Mutating an antibody Fv against UPF0246 protein Cphy_1568

The target is UPF0246 protein Cphy_1568 from Lachnoclostridium phytofermentans: MRIIISPAKKMVENIEALPVCGEPSFIDQTNQLLTYLKSLSYEEAKEIWNCNDQLATMNFERIASMNLKTKLTPAILSYQGIQYQYMAPEVLEKDQLEYIQEHLYILSGFYGILKPLDGVTAYRLEMQAKVNLSDKKDLYEFWGSLLYNKLREETDFILNLASKEYSKCIERYVTEDVRLVTCVFGERKGEKVIEKGTYAKMARGEMVRYMAEHKISTMSEVKKFDRLDFSYDENLSNETKLVFLKGESNVRDRK

The starting Fv, numbered sequentially along each chain, is: VH: EVQLLESGGGLVQPGGSLRLSCAASGFTFSSYSMSWVRQAPGKGLEWVSYISGSGYRTYYADSVKGRFTISRDNSKNTLYLQMNSLRAEDTAVYYCAKRGYSWGYYFDYWGQGTLVTVSS VL: NFMLTQPHSVSESPGKTVTISCTRSSGSIARNYVQWYQQRPGSSPTTVIYEDNQRPSGVPDRFSGSIDSSSNSASLTISGLKTEDEADYYCQSYDSYNHVVFGGGTKLTVL

This is the structural model for those sequences.
Amino acid sequence: MRIIISPAKKMVENIEALPVCGEPSFIDQTNQLLTYLKSLSYEEAKEIWNCNDQLATMNFERIASMNLKTKLTPAILSYQGIQYQYMAPEVLEKDQLEYIQEHLYILSGFYGILKPLDGVTAYRLEMQAKVNLSDKKDLYEFWGSLLYNKLREETDFILNLASKEYSKCIERYVTEDVRLVTCVFGERKGEKVIEKGTYAKMARGEMVRYMAEHKISTMSEVKKFDRLDFSYDENLSNETKLVFLKGESNVRDRK
Amino acid sequence: EVQLLESGGGLVQPGGSLRLSCAASGFTFSSYSMSWVRQAPGKGLEWVSYISGSGYRTYYADSVKGRFTISRDNSKNTLYLQMNSLRAEDTAVYYCAKRGYSWGYYFDYWGQGTLVTVSS
Amino acid sequence: NFMLTQPHSVSESPGKTVTISCTRSSGSIARNYVQWYQQRPGSSPTTVIYEDNQRPSGVPDRFSGSIDSSSNSASLTISGLKTEDEADYYCQSYDSYNHVVFGGGTKLTVL
Repeated sequence: MRIIISPAKKMVENIEALPVCGEPSFIDQTNQLLTYLKSLSYEEAKEIWNCNDQLATMNFERIASMNLKTKLTPAILSYQGIQYQYMAPEVLEKDQLEYIQEHLYILSGFYGILKPLDGVTAYRLEMQAKVNLSDKKDLYEFWGSLLYNKLREETDFILNLASKEYSKCIERYVTEDVRLVTCVFGERKGEKVIEKGTYAKMARGEMVRYMAEHKISTMSEVKKFDRLDFSYDENLSNETKLVFLKGESNVRDRK
Repeated sequence: EVQLLESGGGLVQPGGSLRLSCAASGFTFSSYSMSWVRQAPGKGLEWVSYISGSGYRTYYADSVKGRFTISRDNSKNTLYLQMNSLRAEDTAVYYCAKRGYSWGYYFDYWGQGTLVTVSS
Repeated sequence: NFMLTQPHSVSESPGKTVTISCTRSSGSIARNYVQWYQQRPGSSPTTVIYEDNQRPSGVPDRFSGSIDSSSNSASLTISGLKTEDEADYYCQSYDSYNHVVFGGGTKLTVL
């Protein structure tokens, strides 16, 4: 079993909590993207980052001085956001950290795919960014099947905890010998499940934590997730989708 | 710097067994798939076996399937090839090869090789 | 399964240009990337071309690779031949994680 999660837009340097234990597998492709980004005018870069002038200026300066081999931070500590807050990787015990290093992959528009303790530098490049590099019109074309093929080397079962923007890089290429199962975290509204982005991110982080604490290796164990008032709903789930409903779906709604 | 050093080759009789080792350094061993590639004296390169970074997937050339077993110990940064039921046609220099992760499947670093001679 | 066919030997004078072909027997050569390895006598192989036409760091730009879809072949071109280029050259491709295939090899002699 291997788990995929999204990155976050906000990144920090954190050099003291966990060691850097590796180099990103696709660092050569990252260097091609860096060379491309350095070639852009401020206006072109701002369009790609889709952000205000304050963030664009900061990222333009960051790219200008970026070195992929220095001032590295473990990927899982570098990303900041609600998902990573609820995962709380800095407080995982040694055996839980070993679990995530074996099972968890972070998807990235810039690095492609990362193990949690790969050394990264802070960047801004979302997977849906409209780059124009050689004959590639966007990052989905740039990465192609490369990220899926890396996962396929190590597993026949992928648990998807990533947003659609990032999981699309994997889903498009899934072959018959690999099972991909998406976790959905939401609230019941009539016959539909409504995902609220904030709660979904919290739940994804907590799912990673839950799996690391219990060394989860089977689907049946994943289905037992019940944190943040979520519980597995068998009727809304199928072979490729595990639906978890927040508290409102408890038996007290059967009246 | 990446280094790969094979050992364990030697002279063995047909039907015998040998275990090859490849000591790896200079990269995160567990993150890279590895292969064995062999070369009979005066002949070309022949891919023998593959193992993924974690060891989850293994593949073998048809000529060695059922006789050879590839394995790895990521705590020791070491790749292994257990060769059983050896035949004269298995006589070759055996190379340890590291996969480069690029757009294609290729070997970016090779060891020095270790000679296996199967002779009665 | 497929085969990669190379000429057994080629020769050319110092300073000249040589091209070594690699023809794929089934399936399109263009669908999967082709690599080229150099092996000097008594040495292990080293990569001179990967991803059809990319050079690793330290490989001179006089080495180039190309693909010809119409002949279903790849080519390694070495310009400005030097005596140190005398070696065996192997192309390599694949169709899955189960099938890595090397060409039969080409002995380059620099006269």

All structures and effects on binding described here are computed predictions, not measured results.

Round 1 makes the mutations H:Y50G and H:Y56L (H: and L: mark the heavy and light chains; target residues have no prefix). The binder carrying them is predicted to fare as poorly as the start. Both remove aromatic rings from CDR-H2, but the model cannot place the Fv reliably with or without them. The start remains the running best.

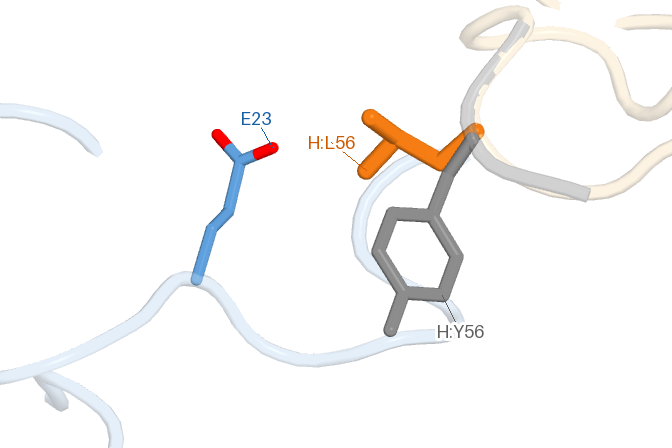
H:Y56L near target Glu23, with the old binder laid onto the new pose, the old side chain gray, the new one orange and the target blue. Throughout, dashed lines are the polar contacts of just the one model drawn; a bond that most other predictions lack is treated as absent in the text.

Round 2 tries H:W103E and L:Y97Q, and predicted affinity stays flat. Polar side chains replace aromatic ones in CDR-H3 and CDR-L3, yet there is still no dependable pose to interpret. Neither is kept.

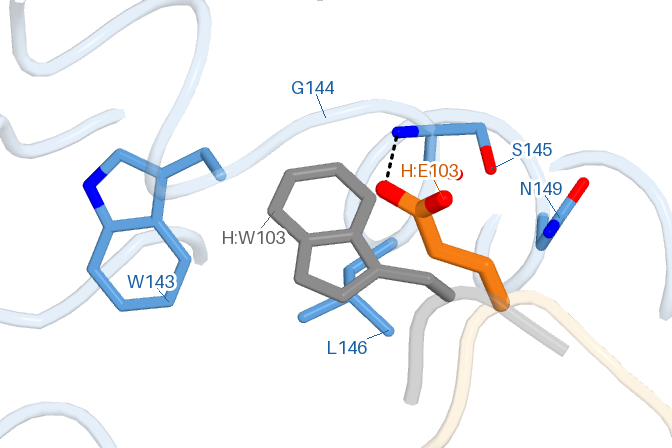
H:W103E near target Trp143, Leu146 and Asn149, with the old binder laid onto the new pose.

In round 3, incorporating H:Y56G, L:Y97S and L:V100Y is expected to boost affinity greatly. The Fv now takes a defined pose, although none of the new residues touches the target steadily. Removing rings from CDR-H2 and CDR-L3 may relieve an obstruction or let the loops settle differently, but no single mutation can be credited. All three enter the running best.

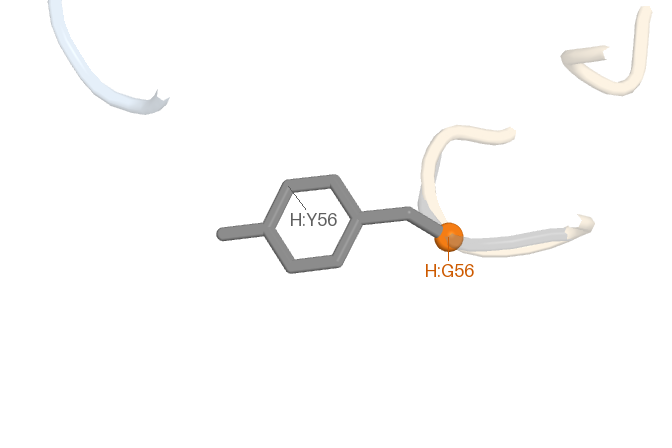
H:Y56G, with the old binder laid onto the new pose and no target residue close enough to draw.

Round 4 checks H:G56S, H:R57Y and H:Y105F in silico, and the set is probably a downgrade. In CDR-H2, H:Ser56 makes no steady contact, while H:Tyr57 loses the arginine's salt bridge with Glu90 and its contact with Val91. In CDR-H3, H:Phe105 still lies against Val91 and Leu92 but, lacking a hydroxyl, gives up the hydrogen bonds to the backbone of Glu90 through Leu92. Contacts around Glu16 also rearrange. The set is dropped.

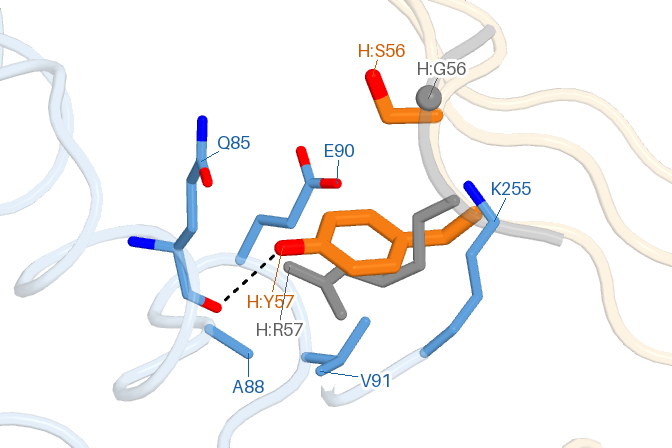
H:R57Y and H:G56S with target Gln85, Ala88, Glu90 and Val91.

Round 5 looks at H:T28R, H:R57Y and H:G104R, which together severely impair modelled binding. The defined pose disappears. H:Thr28 in CDR-H1 and H:Gly104 in CDR-H3 have no steady target contacts to lose, so crowding by a new arginine may compound the removal of the Glu90 salt bridge. The round 3 design stands.

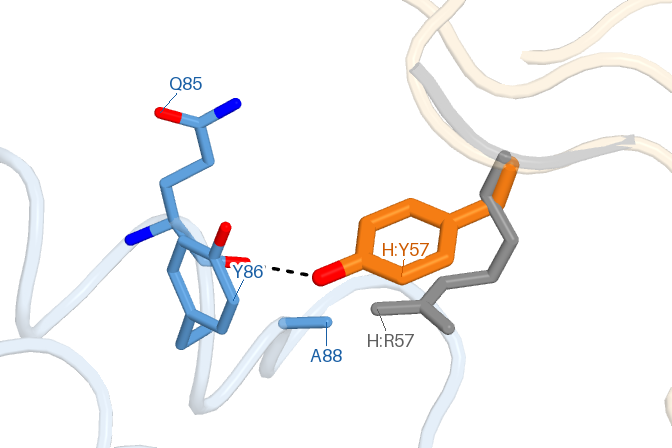
H:R57Y near target Gln85, Tyr86 and Ala88, with the old binder laid onto the new pose.

In round 6, the binder carrying H:R57Y alone is predicted to underperform the running best. Tyrosine preserves the hydrogen bond to the Gln85 backbone and the packing against Ala88 and Glu90, but a neutral ring cannot form the salt bridge. A backbone hydrogen bond between L:Arg31 and Lys94 also goes. This isolated change suggests that the charge of H:Arg57 matters, and the arginine stays.

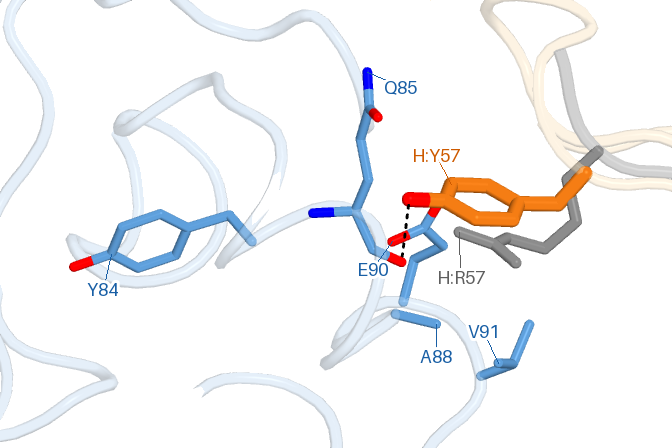
H:R57Y with target Gln85, Ala88, Glu90 and Val91.

Round 7 pairs H:Y105R with the reversion L:Y100V, and predicted affinity is slightly up. H:Arg105 retains only the packing against Val91, losing the tyrosine's hydrogen bonds, and neither residue at L:100 holds a target contact. The benefit may be indirect: H:Ser33 gains a hydrogen bond to Glu16, L:Tyr94 meets Glu93, L:Asn98 meets Val91, and L:Asp95 no longer sits near the like-charged Glu93. Both mutations are carried forward.

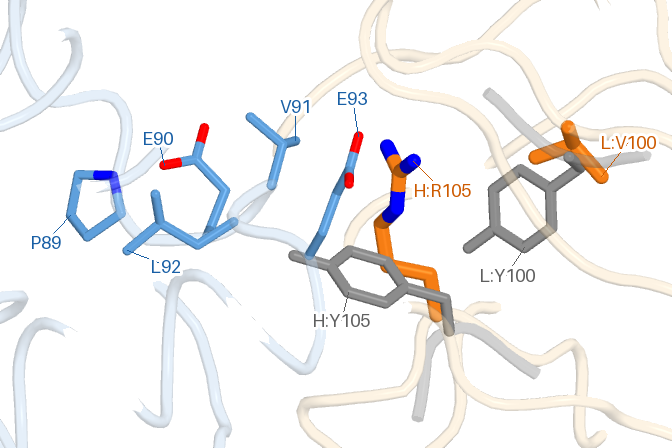
H:Y105R and L:Y100V with the target loop from Pro89 to Glu93.

In round 8, incorporating H:R57W and L:V100Y is expected to reduce affinity sharply. No reliable pose survives. L:Tyr100 is compatible with a defined pose in round 3, so suspicion falls mainly on the tryptophan, which is bulky and cannot replace the arginine's charge pairing with Glu90. The two are not tested separately here, and both are discarded.

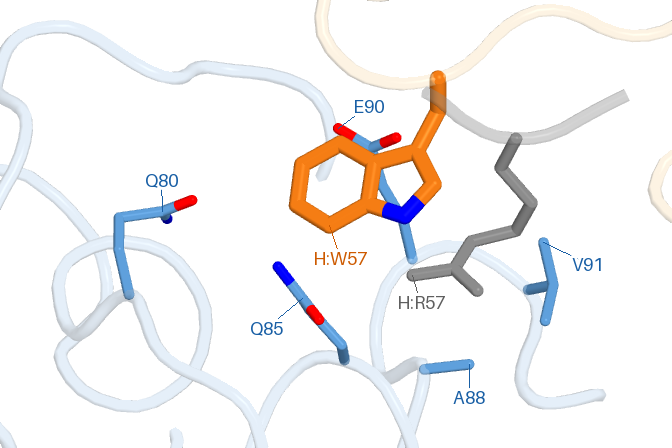
H:R57W with target Gln85, Ala88, Glu90 and Val91.

Round 9 checks H:G104A computationally, and it looks like a wash. Neither glycine nor alanine engages the target steadily. Elsewhere, hydrogen bonds appear at Glu16, Glu90 and Glu93, while those to Asn14 and Gln85 vanish along with the packing of H:Tyr50 against Val91. There seems to be room for a methyl group, but the running best is unchanged.

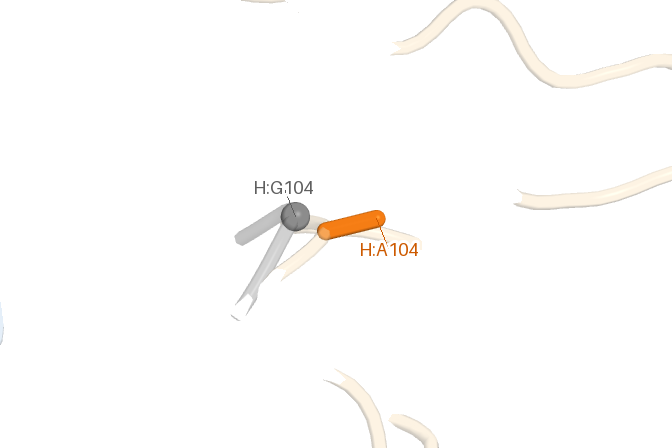
H:G104A, with no target residue close enough to draw.

Round 10 turns to H:S30D, H:S33A and L:S97D, which impair predicted binding. In CDR-H1, H:Ala33 lacks the serine's hydroxyl and loses its hydrogen bond to Glu16, while H:Asp30 only grazes Ile15, as serine does. L:Asp97 makes no lasting contact. Two added carboxylates may suit this acidic surface poorly, though their effect cannot be separated from that of the alanine. None is retained.

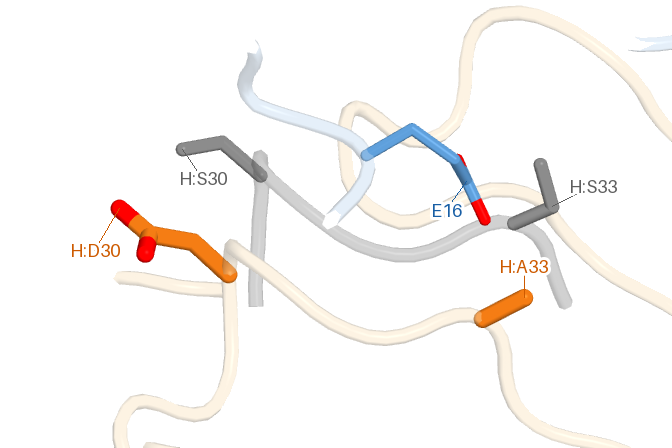
H:S33A and H:S30D with target Glu16.

In round 11, the binder carrying H:G104A and L:N98R is predicted to outperform the running best slightly. H:Ala104 again has no steady contact, and L:Arg98 in CDR-L3 rests against Val91 like the asparagine it replaces. Since the alanine alone is neutral in round 9, the arginine probably supplies the gain, by itself or in combination. The contacts do not explain why: it lies near the like-charged Arg209, and the hydrogen bond from H:Ser33 to Glu16 is lost. Both mutations join the running best.

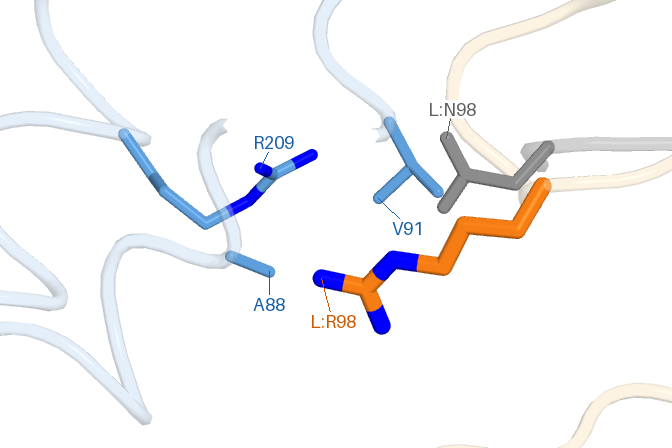
L:N98R with target Ala88, Val91 and Arg209.

Round 12 tries L:S96K, and computed affinity is essentially flat. This CDR-L3 residue keeps its packing against Glu93 and a hydrogen bond to it from its own backbone, which needs no particular side chain. Lysine also reaches the backbone of Glu213, and L:Arg98 forms a salt bridge with that glutamate. Losses at Glu90, Glu93 and Lys94 elsewhere may cancel these gains. Serine stays.

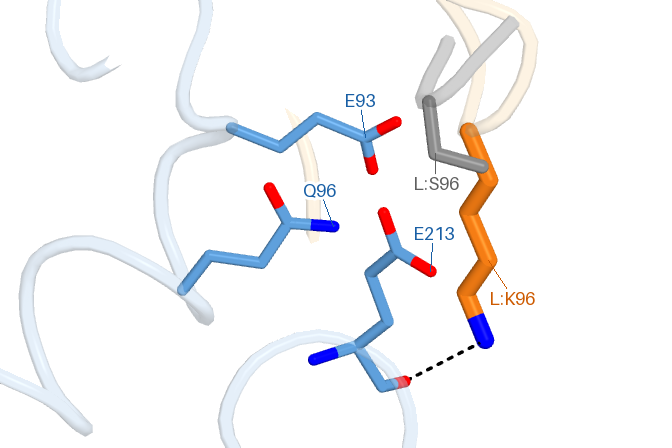
L:S96K with target Glu93, Gln96 and Glu213.

In round 13, incorporating H:A104Y, H:R105F and L:V100Y is expected to reduce affinity greatly. The model no longer settles on a pose, so whether phenylalanine could replace the arginine against Val91 is unclear. H:Phe105 and L:Tyr100 coexist with a defined pose in round 4, which points tentatively to bulk at H:104, as may also be the case in round 5. All three are dropped.

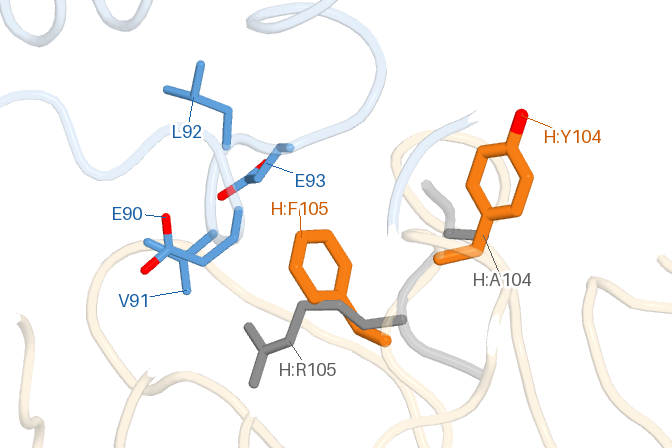
H:R105F and H:A104Y with target Glu90, Val91, Leu92 and Glu93.

Round 14 checks H:S31F and L:Y33W in silico, and the pair makes little difference. In CDR-H1, H:Phe31 keeps the backbone hydrogen bond with Ala17 and trades the one to Asn14 for packing against both residues. In CDR-L1, L:Trp33 preserves the tyrosine's contact with Lys94 and extends to Leu97. The larger side chains fit without a predicted benefit and are not kept.

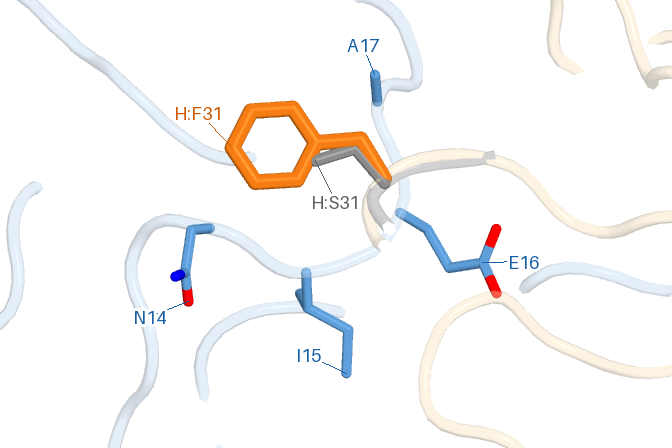
H:S31F with target Asn14, Ile15, Glu16 and Ala17.

The best design overall comes from round 11 and is predicted to bind far better than the start. It carries H:Y56G, H:G104A, H:Y105R, L:Y97S and L:N98R: VH: EVQLLESGGGLVQPGGSLRLSCAASGFTFSSYSMSWVRQAPGKGLEWVSYISGSGGRTYYADSVKGRFTISRDNSKNTLYLQMNSLRAEDTAVYYCAKRGYSWARYFDYWGQGTLVTVSS VL: NFMLTQPHSVSESPGKTVTISCTRSSGSIARNYVQWYQQRPGSSPTTVIYEDNQRPSGVPDRFSGSIDSSSNSASLTISGLKTEDEADYYCQSYDSSRHVVFGGGTKLTVL

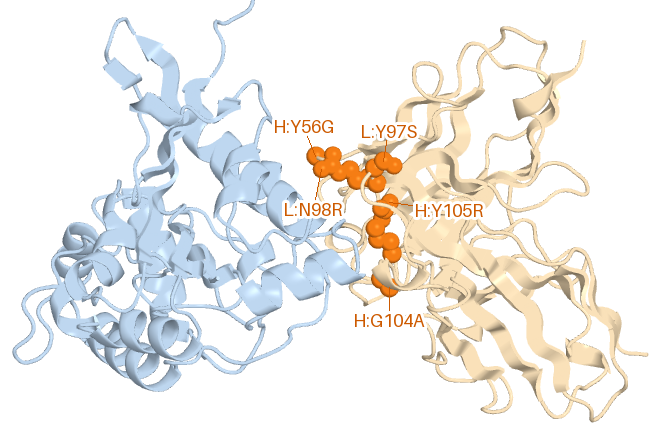
The final complex, with the target pale blue, the binder pale orange and the side chains that differ from the start as orange spheres.

The predictions favor a binder that complements the charges along the target's Glu90 to Asp95 stretch. The best-supported choice is arginine at H:57, paired with Glu90. In the final model, L:Arg31 likewise pairs with Asp95 and L:Asp52 with Lys94, while L:Asn32, L:Tyr94 and L:Ser96 meet Glu93. Aromatic or long side chains supply the packing: H:Tyr50, H:Tyr59, H:Arg105 and L:Arg98 surround Val91, H:Tyr101 covers Ala17 through Pro19, and H:Trp103 lies in a hydrophobic patch formed by Leu18, Pro19, Pro74, Leu77, Leu97 and Leu117. The backbones of H:Ser31 and H:Gly53 hold Ala17 and Glu16. Most of these contacts are not tested individually.

The predictions also favor small residues at H:56 and L:97, which arrive together with the defined pose, and glycine or alanine at H:104, although none of these positions contacts the target steadily. They argue against aromatic replacements for H:Arg57 and, less certainly, against bulk at H:104 or added acidic residues combined with the loss of H:Ser33. Extra contacts from larger side chains at H:31, L:33 and L:96 bring no clear gain in predicted affinity.